# Antibody mutations against a four helix bundle protein

The target is a four helix bundle protein from the Bacteroidota/Chlorobiota group.

Target sequence: MRDFKKFTVWQLSHQLVLKIYQVTKTFPKEEMFGLVSQIRRSFASISYNISEGAGRSSDKEFANFLNIALGSSNEAENQLLLAKDLEYLNQEDFEILHQELVIVKKQLVAFRNTLTK

Starting antibody Fv, with heavy (HC) and light (LC) chains each numbered sequentially: VH: QVQLQQSGPGLVKPSQTLSLTCGISGDSVDNDDANWNWLRQSPSRGLEWLGRTYFVLRFVNDYAVSMKSRITINPDTSRNQFSLQLNSVTPEDTAVYYCARELFTRGRKGGTRLDVWGRGTLVTVSS VL: QSVLTQPPSASGTPGQRVTISCSGSSSNIGSRGANWYQQVPGKPPKLLIYYKDKRASGVSDRFSGSKSGTSASLAISGLQSEDEADYYCEAQESLLTGFVFGGGTKLTVL

Here is the predicted structure of the unmutated complex.
Amino acid sequence: MRDFKKFTVWQLSHQLVLKIYQVTKTFPKEEMFGLVSQIRRSFASISYNISEGAGRSSDKEFANFLNIALGSSNEAENQLLLAKDLEYLNQEDFEILHQELVIVKKQLVAFRNTLTK
Amino acid sequence: QVQLQQSGPGLVKPSQTLSLTCGISGDSVDNDDANWNWLRQSPSRGLEWLGRTYFVLRFVNDYAVSMKSRITINPDTSRNQFSLQLNSVTPEDTAVYYCARELFTRGRKGGTRLDVWGRGTLVTVSS
Amino acid sequence: QSVLTQPPSASGTPGQRVTISCSGSSSNIGSRGANWYQQVPGKPPKLLIYYKDKRASGVSDRFSGSKSGTSASLAISGLQSEDEADYYCEAQESLLTGFVFGGGTKLTVL
């Protein structure tokens, strides 16, 4: 069985989730069950699907969960854009988080490609 | 009413570990609406943020880049406190050390603030 | 060398208005403005102004804060002798990952 904690992409996505939890503490209270809940869930789903896929017996199954993680990363990107446009997240914080999310997406693609050859 | 009570030795020898504790009354170290910080102040460096601990599903630590290799902050929910350990100290680490609570300001482009401070502990690093 | 730049001193006479400046960058003051602290000798800093211009509980309305671009200002109107203290600006870094401080301004009354 693979140890997901050793994957760089999991470590990066996990750190990104923690940054999202901290930054969203300043969002308006009326968003706690709206955008805050949704964005936290989307970012966490990236790392959850990496860990779930790492527990599967075949590389094909693992690659399928990495595809699900990629889908979650697109939902997370949409939510970062919304947070920025609503001014809950300033431009500089958005750019840092977005750049880190792009790095995670690229590593997910590269990792999945190693599993599907 | 939130109060922070600092304790720890005021004299530490070079190359040893500085160790301080901040007790919390009127709030909880695992309160997810607050972060718990260590800072220090010296004539040569002024006021300097060292790091913090906070609870987000689990305790997370952030450290100043300059301190990251030497610092550890440990929360303790059973004693409702958080501690500072700074390894390999030199005389440059002589300062008044403060603990402080950080609260959130919510809204568009919100932030944080250090609203309650401990009284400070002078720590002298000398042979 | 502090990340935020303040004048090392300021002065005024009782009744006057004094302004203390704080210069930073787009990643700190430009992002969220500055917080301001008053420190009387022998005591810890006390929060005065946060989130650019909000006064902490119990702080006189003689204190006000403002921000313009990457700079922030603390204004003290109706200057009183008890306002003689050190004043520090502070800002949060991007992603709220930490704090940076100015070097402090020693305010002398008279």

All structures and binding outcomes here are computed, not measured.

## Trial 1

Problem: LC R32 forms a salt bridge with target D93. Going by the prediction, is LC R32->L a mutation I'd regret ordering?

Solution: Probably; predicted binding gets far worse. The leucine only grazes target N90, and the salt bridge is gone. This acidic spot likely needs a positive partner, which leucine cannot be. The starting antibody remains the working design.

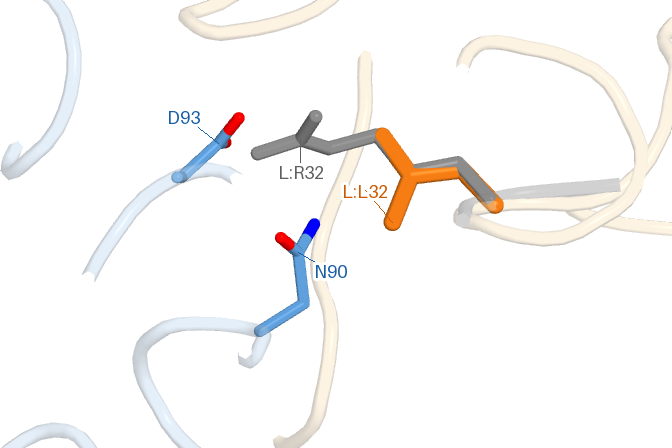
LC R32->L near target N90 and D93, with the old side chain in gray, the new one in orange and target residues in blue. Here and below, any dashes link polar atoms that lie close in one sampled model; the description keeps to bonds found in a majority of the models.

## Trial 2

Problem: HC F55 brushes target K25. Could you assess whether HC F55->I makes for a better or a worse predicted binder?

Solution: Neither; it stays comparable and is not kept. I55 has a backbone hydrogen bond to target K25. Such a bond needs no particular side chain, which may be why one hydrophobic residue can replace another here.

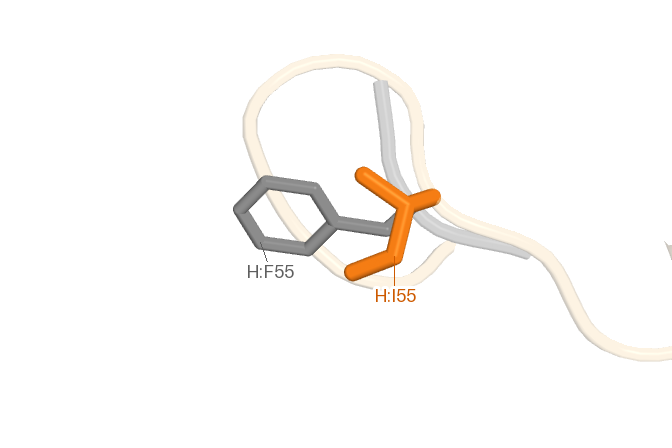
HC F55->I, with no target residue close enough to be drawn.

## Trial 3

Problem: HC F104 rests against target K25. True or false: the HC F104->K variant is predicted to bind less tightly than the working design.

Solution: True, so phenylalanine stays. The new lysine hardly reaches target K25. An aromatic ring can lie along a lysine's hydrocarbon stem, whereas a second lysine probably offers a poorer surface and brings like charges together.

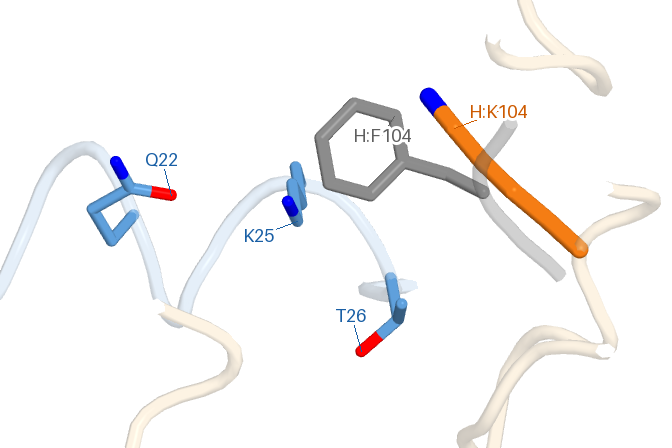
HC F104->K with target Q22, K25 and T26.

## Trial 4

Problem: HC N35 lightly touches target Q22 and K25. Does HC N35->L reduce the predicted affinity?

Solution: No, it leaves it about as is, and the mutation is set aside. L35 retains only a faint contact with target Q22. Elsewhere, HC D32 and D33 gain salt bridges to target K25, and LC S31 settles against target N90. New contacts evidently need not add up to a better design.

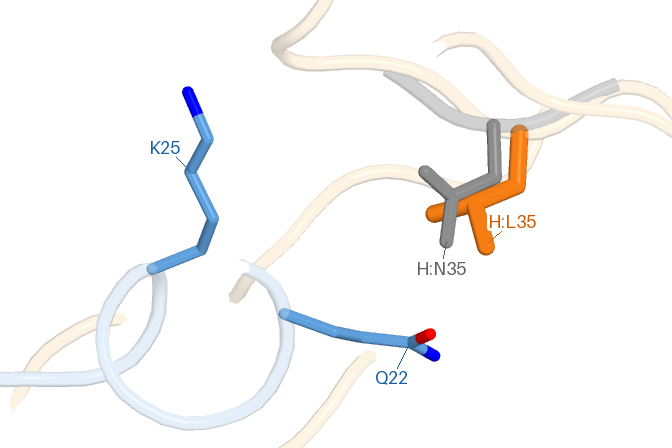
HC N35->L with target Q22 and K25.

## Trial 5

Problem: HC G110, in the third heavy-chain binding loop (CDR-H3), skims target T26. Does HC G110->L make this a better binder in the model?

Solution: No, a worse one, so glycine stays. The leucine finds no lasting partner, and HC R108 stops packing against target E87. Glycine's small size or backbone freedom may help the loop place its other residues.

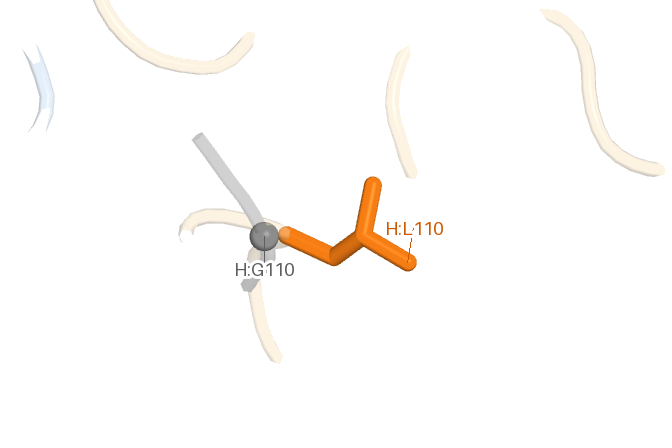
HC G110->L, with the old binder laid onto the new pose and no target residue near enough to show.

## Trial 6

Problem: HC R106 hydrogen-bonds to the backbone of target K25 and F27 and lies against T26, F27 and K29. Would the prediction make me regret ordering HC R106->K?

Solution: No, it improves predicted binding, and this becomes the working design. K106 keeps the bond to target K25 and the packing with T26 and K29, but lets go of F27. HC N35 gains a hydrogen bond to target Q22, while HC R108 loses its salt bridge with target E87. The slimmer lysine may fit more easily, though the contacts do not clearly explain the gain.

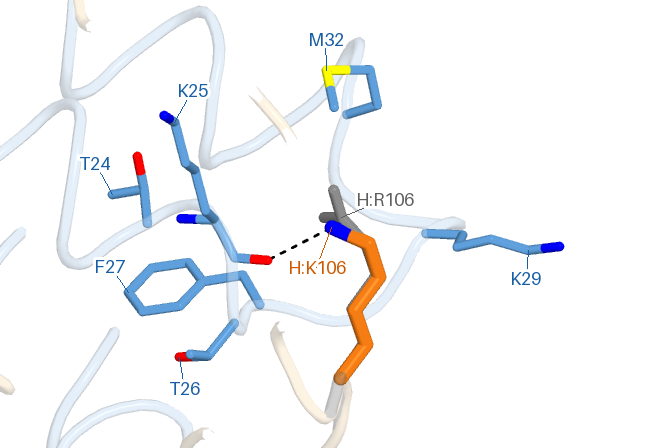
HC R106->K among target T24, K25, T26, F27, K29 and M32.

## Trial 7

Problem: HC N35 hydrogen-bonds to target Q22, HC K106 engages target K25, T26 and K29, and HC G110 skims target T26. LC L95 nestles against target V23, D93, I96 and L97, with a backbone hydrogen bond to D93. Is the predicted binder better or worse after HC N35->D/K106->Q/G110->Y with LC L95->D?

Solution: Far worse, and the set is dropped. The complex cannot be modelled reliably, so new contacts are unknown. Putting aspartate beside hydrophobic residues and acidic target D93 is a plausible cost, but no single mutation can be blamed.

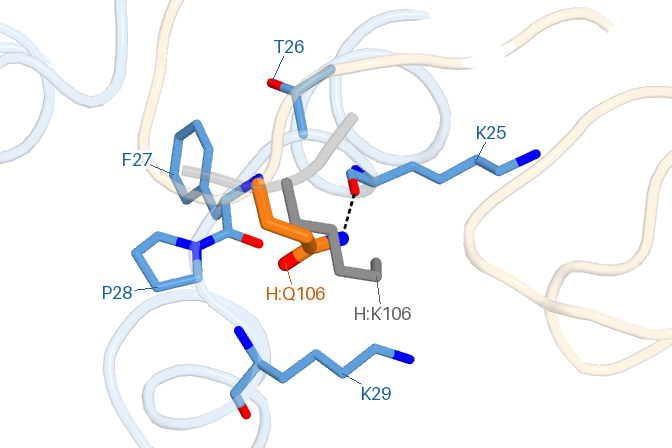
HC K106->Q with target K25, T26, F27, P28 and K29.

## Trial 8

Problem: HC T105 makes only glancing contact with target T26. True or false: HC T105->P is expected to bind less tightly than the working design.

Solution: True, far less tightly, so threonine stays. No dependable binding arrangement emerges. Proline restricts the backbone and removes its amide hydrogen, which could distort the loop between the contact residues HC F104 and K106.

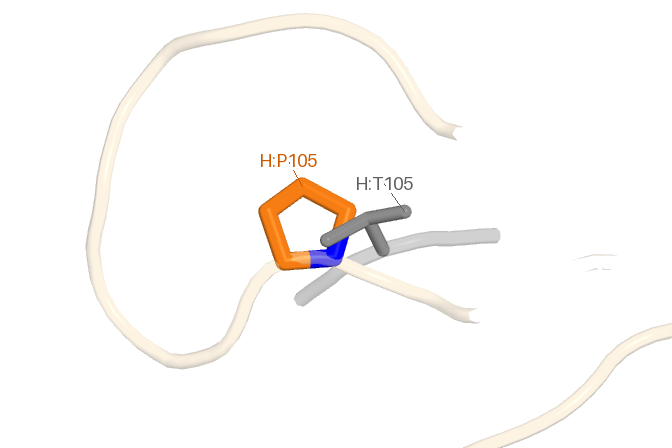
HC T105->P, with no target residue within drawing range.

## Trial 9

Problem: HC D32 has a backbone hydrogen bond to target K25. Does HC D32->N lower the computed affinity?

Solution: No, it is about the same, and the working design stands. N32 preserves the bond, and HC V56 picks up contact with target L18. The negative charge here seems dispensable.

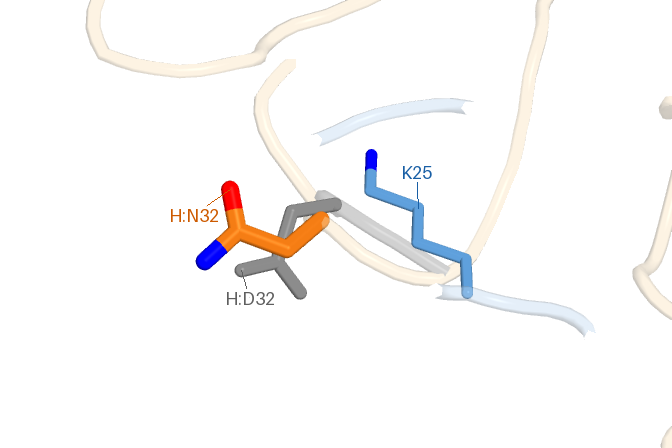
HC D32->N beside target K25.

## Trial 10

Problem: HC Y54 lies against target Q22. HC G107 shares a backbone-to-backbone hydrogen bond with target T26, which HC G110 skims, and LC L95 contacts target V23, D93, I96 and L97. Does HC Y54->F/G107->N/G110->E with LC L95->R make a better predicted binder?

Solution: No, a far worse one, which is discarded. Its placement on the target is too uncertain to read contacts from. Replacing two loop glycines could strain CDR-H3, and arginine may suit the hydrophobic patch poorly, but these effects cannot be separated.

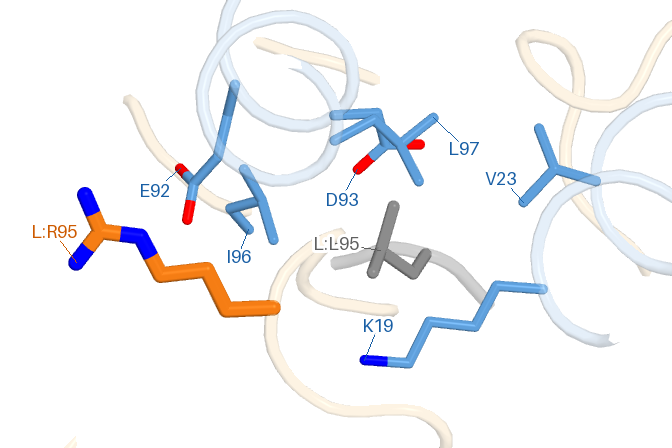
LC L95->R, with the variant laid onto the earlier design's pose, near target K19, V23, E92, D93, I96 and L97.

## Trial 11

Problem: HC G110 still just grazes target T26. Judging by the model, is HC G110->Y alone something I'd regret ordering?

Solution: Probably; predicted binding gets far worse, and glycine is retained. The tyrosine makes no consistent target contact. HC D32 and F55 lose their backbone bonds to target K25, and HC N35 switches its hydrogen bond from target Q22 to K25. As with leucine, bulk here seems to disturb other contacts while supplying none.

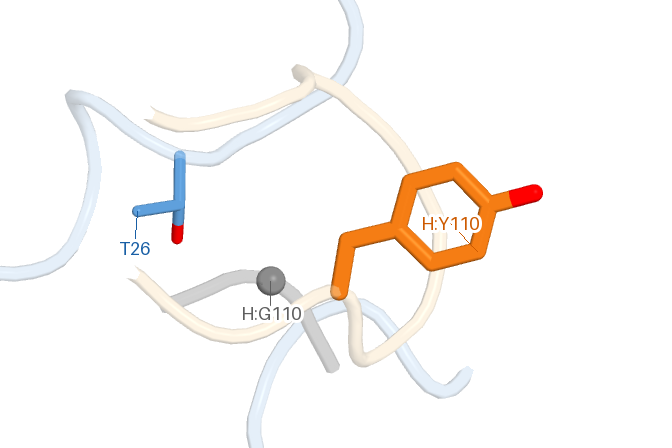
HC G110->Y near target T26.

## Trial 12

Problem: HC R108 bonds to the backbone of target L86 and leans on E87 and Y88. LC R32 pairs with target D93, LC S94 hydrogen-bonds to target E92, and LC L95 covers the patch around target V23 and I96. Could you assess whether HC R108->K with LC R32->Q/S94->F/L95->G helps or harms predicted binding?

Solution: It harms it greatly and is not adopted. The model cannot settle on a complex. Losing the charge of LC R32 fits the result of trial 1, although stripping away the leucine side chain or either other mutation could also contribute.

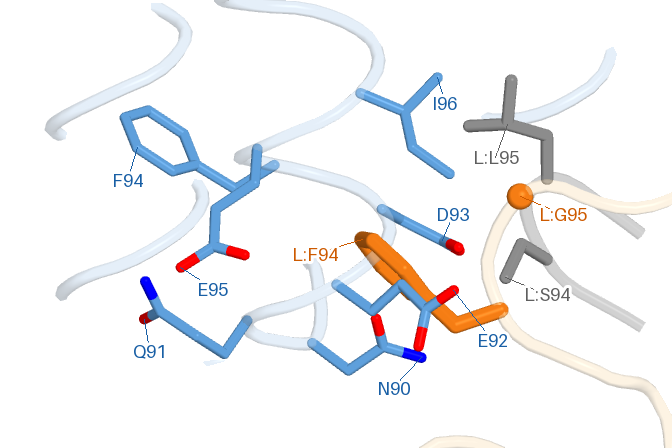
LC S94->F/L95->G, with the variant laid onto the earlier design's pose, near target N90, Q91, E92, D93, F94, E95 and I96.

## Trial 13

Problem: HC R58 brushes target H14, Q15 and L18, and HC K106 engages target K25, T26 and K29. HC K109 touches target E87 and N90, bonding backbone to backbone with E87, while LC L95 sits on the hydrophobic patch. True or false: HC R58->K/K106->G/K109->R with LC L95->F weakens predicted binding.

Solution: True, by a wide margin, so none is carried forward. There is no trustworthy structure to inspect. Glycine removes the side chain of HC K106 and phenylalanine may crowd the patch, but neither is tested alone.

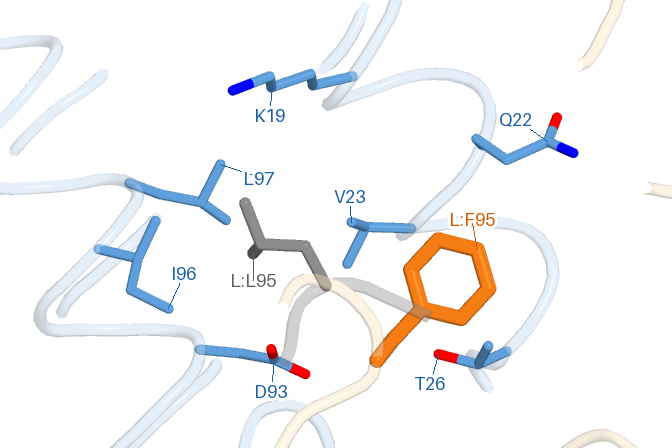
LC L95->F with target K19, Q22, V23, T26, D93, I96 and L97.

## Trial 14

Problem: HC R52 grazes target Q22, HC Y54 lies against it, HC L57 contacts target Y21, and LC S27 skims target E92. Does HC R52->P/Y54->Q/L57->T with LC S27->N reduce the expected affinity?

Solution: No, it stays about level, and the working design is unchanged. None of the three new HC residues holds on to the target, while LC N27 still skims target E92. HC D32, N35 and F55 lose their hydrogen bonds to target K25 and Q22. However, LC L95 gains contact with target K19, and LC L96 a backbone bond to target Q22, so the light chain may compensate.

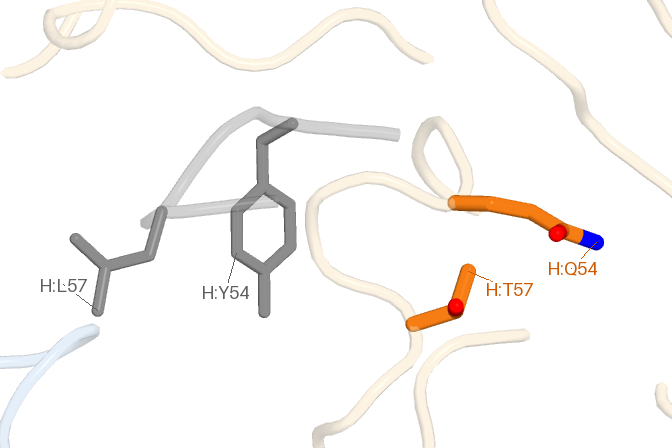
HC Y54->Q/L57->T, with the old binder laid onto the new pose and no target residue close enough to appear.

## Trial 15

Problem: HC N35 hydrogen-bonds to target Q22, HC R58 brushes target H14, Q15 and L18, and HC F59 has no regular target contact. HC R108 engages target L86, E87 and Y88. Does HC N35->D/R58->E/F59->W/R108->P make a better predicted binder?

Solution: Yes, it does, and all four enter the working design. HC D35 keeps the bond to target Q22 and adds a salt bridge with K25. HC E58 hydrogen-bonds to target H14 and joins HC V56 and L57 against target L18. HC W59 still lacks a partner, and HC F55 loses its backbone bond to target K25. HC P108 only grazes target E87, but HC K109 now forms a salt bridge with it. Better charge matching and coverage of target L18 may explain the gain, though the credit belongs to the whole set.

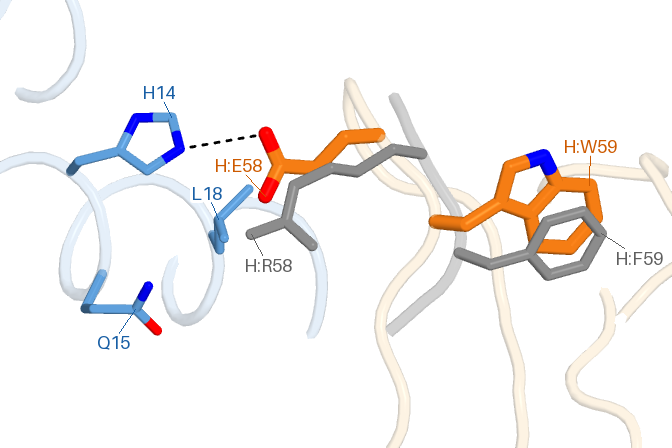
HC R58->E/F59->W near target H14, Q15 and L18.

## Trial 16

Problem: LC T97 has no persistent contact with the target. On predicted binding, would I regret ordering LC T97->S?

Solution: No, it improves, and the mutation joins the working design. S97 has no regular partner either. HC V60 gains contact with target L18, HC F104 with target T26, and LC S27 with target E92. Meanwhile LC S94 lets go of target E92, and LC L95 stops packing against target D93. Removing a methyl group may let the loops resettle, but the contacts give no clear explanation.

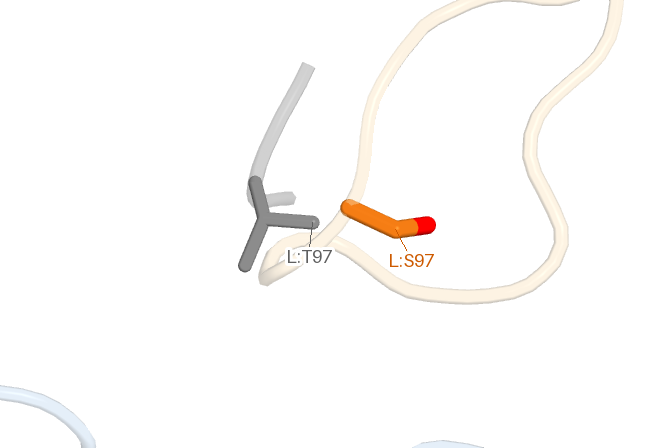
LC T97->S, with no target residue near enough to draw.

## Trial 17

Problem: HC L57 rests on target L18 and Y21, and HC E58 bonds to target H14 and touches L18. HC P108 grazes target E87, and LC S94 now hydrogen-bonds to target D93. Is the predicted binder better or worse with HC L57->Y/E58->D/P108->K and LC S94->G?

Solution: Worse, so the working design stands. HC Y57 hardly meets target L18, and HC D58, perhaps too short, loses its contacts, though HC K108 settles against target E87 and Y88. LC G94 only brushes target N90 and D93. LC L96 gains contact with target D93, but LC R32 loses its salt bridge there, and LC S27 and S31 release target E92 and N90. LC E93 also comes close to the like-charged target E92. Any of these losses, or that repulsion, could contribute.

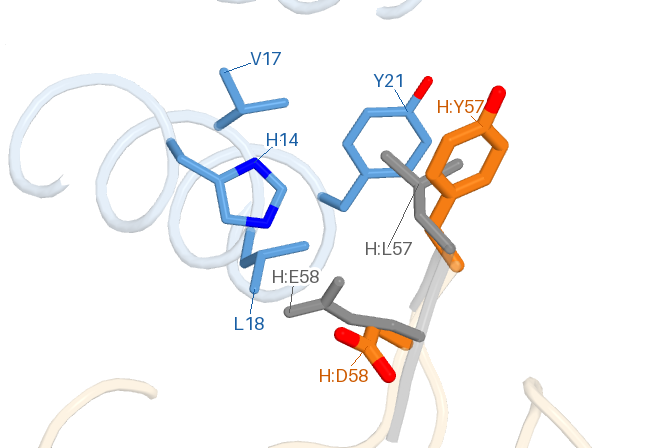
HC L57->Y/E58->D with target H14, V17, L18 and Y21.

## The overall best design

The best design comes from trial 16 and carries HC N35->D/R58->E/F59->W/R106->K/R108->P and LC T97->S. It is predicted to bind far better than the starting antibody, with a confidently modelled interface.

Final sequence: VH: QVQLQQSGPGLVKPSQTLSLTCGISGDSVDNDDADWNWLRQSPSRGLEWLGRTYFVLEWVNDYAVSMKSRITINPDTSRNQFSLQLNSVTPEDTAVYYCARELFTKGPKGGTRLDVWGRGTLVTVSS VL: QSVLTQPPSASGTPGQRVTISCSGSSSNIGSRGANWYQQVPGKPPKLLIYYKDKRASGVSDRFSGSKSGTSASLAISGLQSEDEADYYCEAQESLLSGFVFGGGTKLTVL

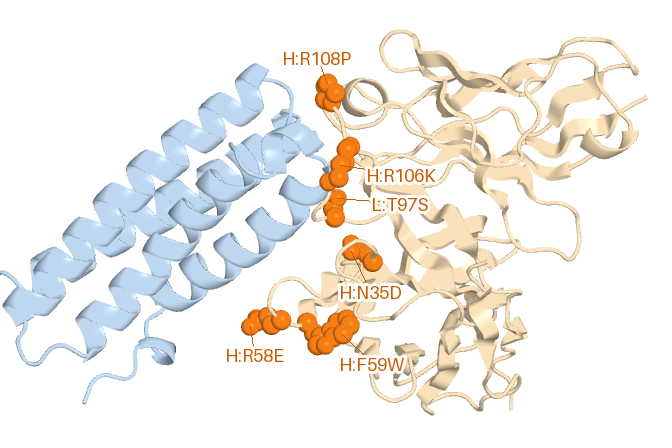
The whole final complex, with the target in pale blue, the binder in pale orange and side chains that differ from the start as orange spheres.

## What this target wants from a binder

Around target N90 and D93, the predictions favor a positive side chain at LC 32, supported by hydrogen bonds from the small polar LC S31 and S94. Next door, LC L95 and L96 provide hydrophobic cover for target V23 and its neighbors. Every variant replacing LC L95 fares far worse, though each has other mutations too.

Around target K25 and T26, the predictions favor an aromatic ring over lysine at HC 104, and lysine over arginine at HC 106. HC G107 and K109 attach the same loop to the target's backbone at T26 and E87, and K109 also pairs with the charge of E87.

Along the target helix from H14 to K25, the favored design places acidic HC E58 and D35 opposite the histidine and the lysine, although their benefit is seen only as part of a group. Between them, aliphatic HC V56, L57 and V60 cover target L18, and HC Y54 meets target Q22. HC 32 and 55 tolerate the similar residues tried.

The predictions argue against losing the salt bridge to target D93, placing proline at HC 105, or adding bulk at HC 110. Residues that scarcely touch the target can still matter, probably by shaping the loops that do.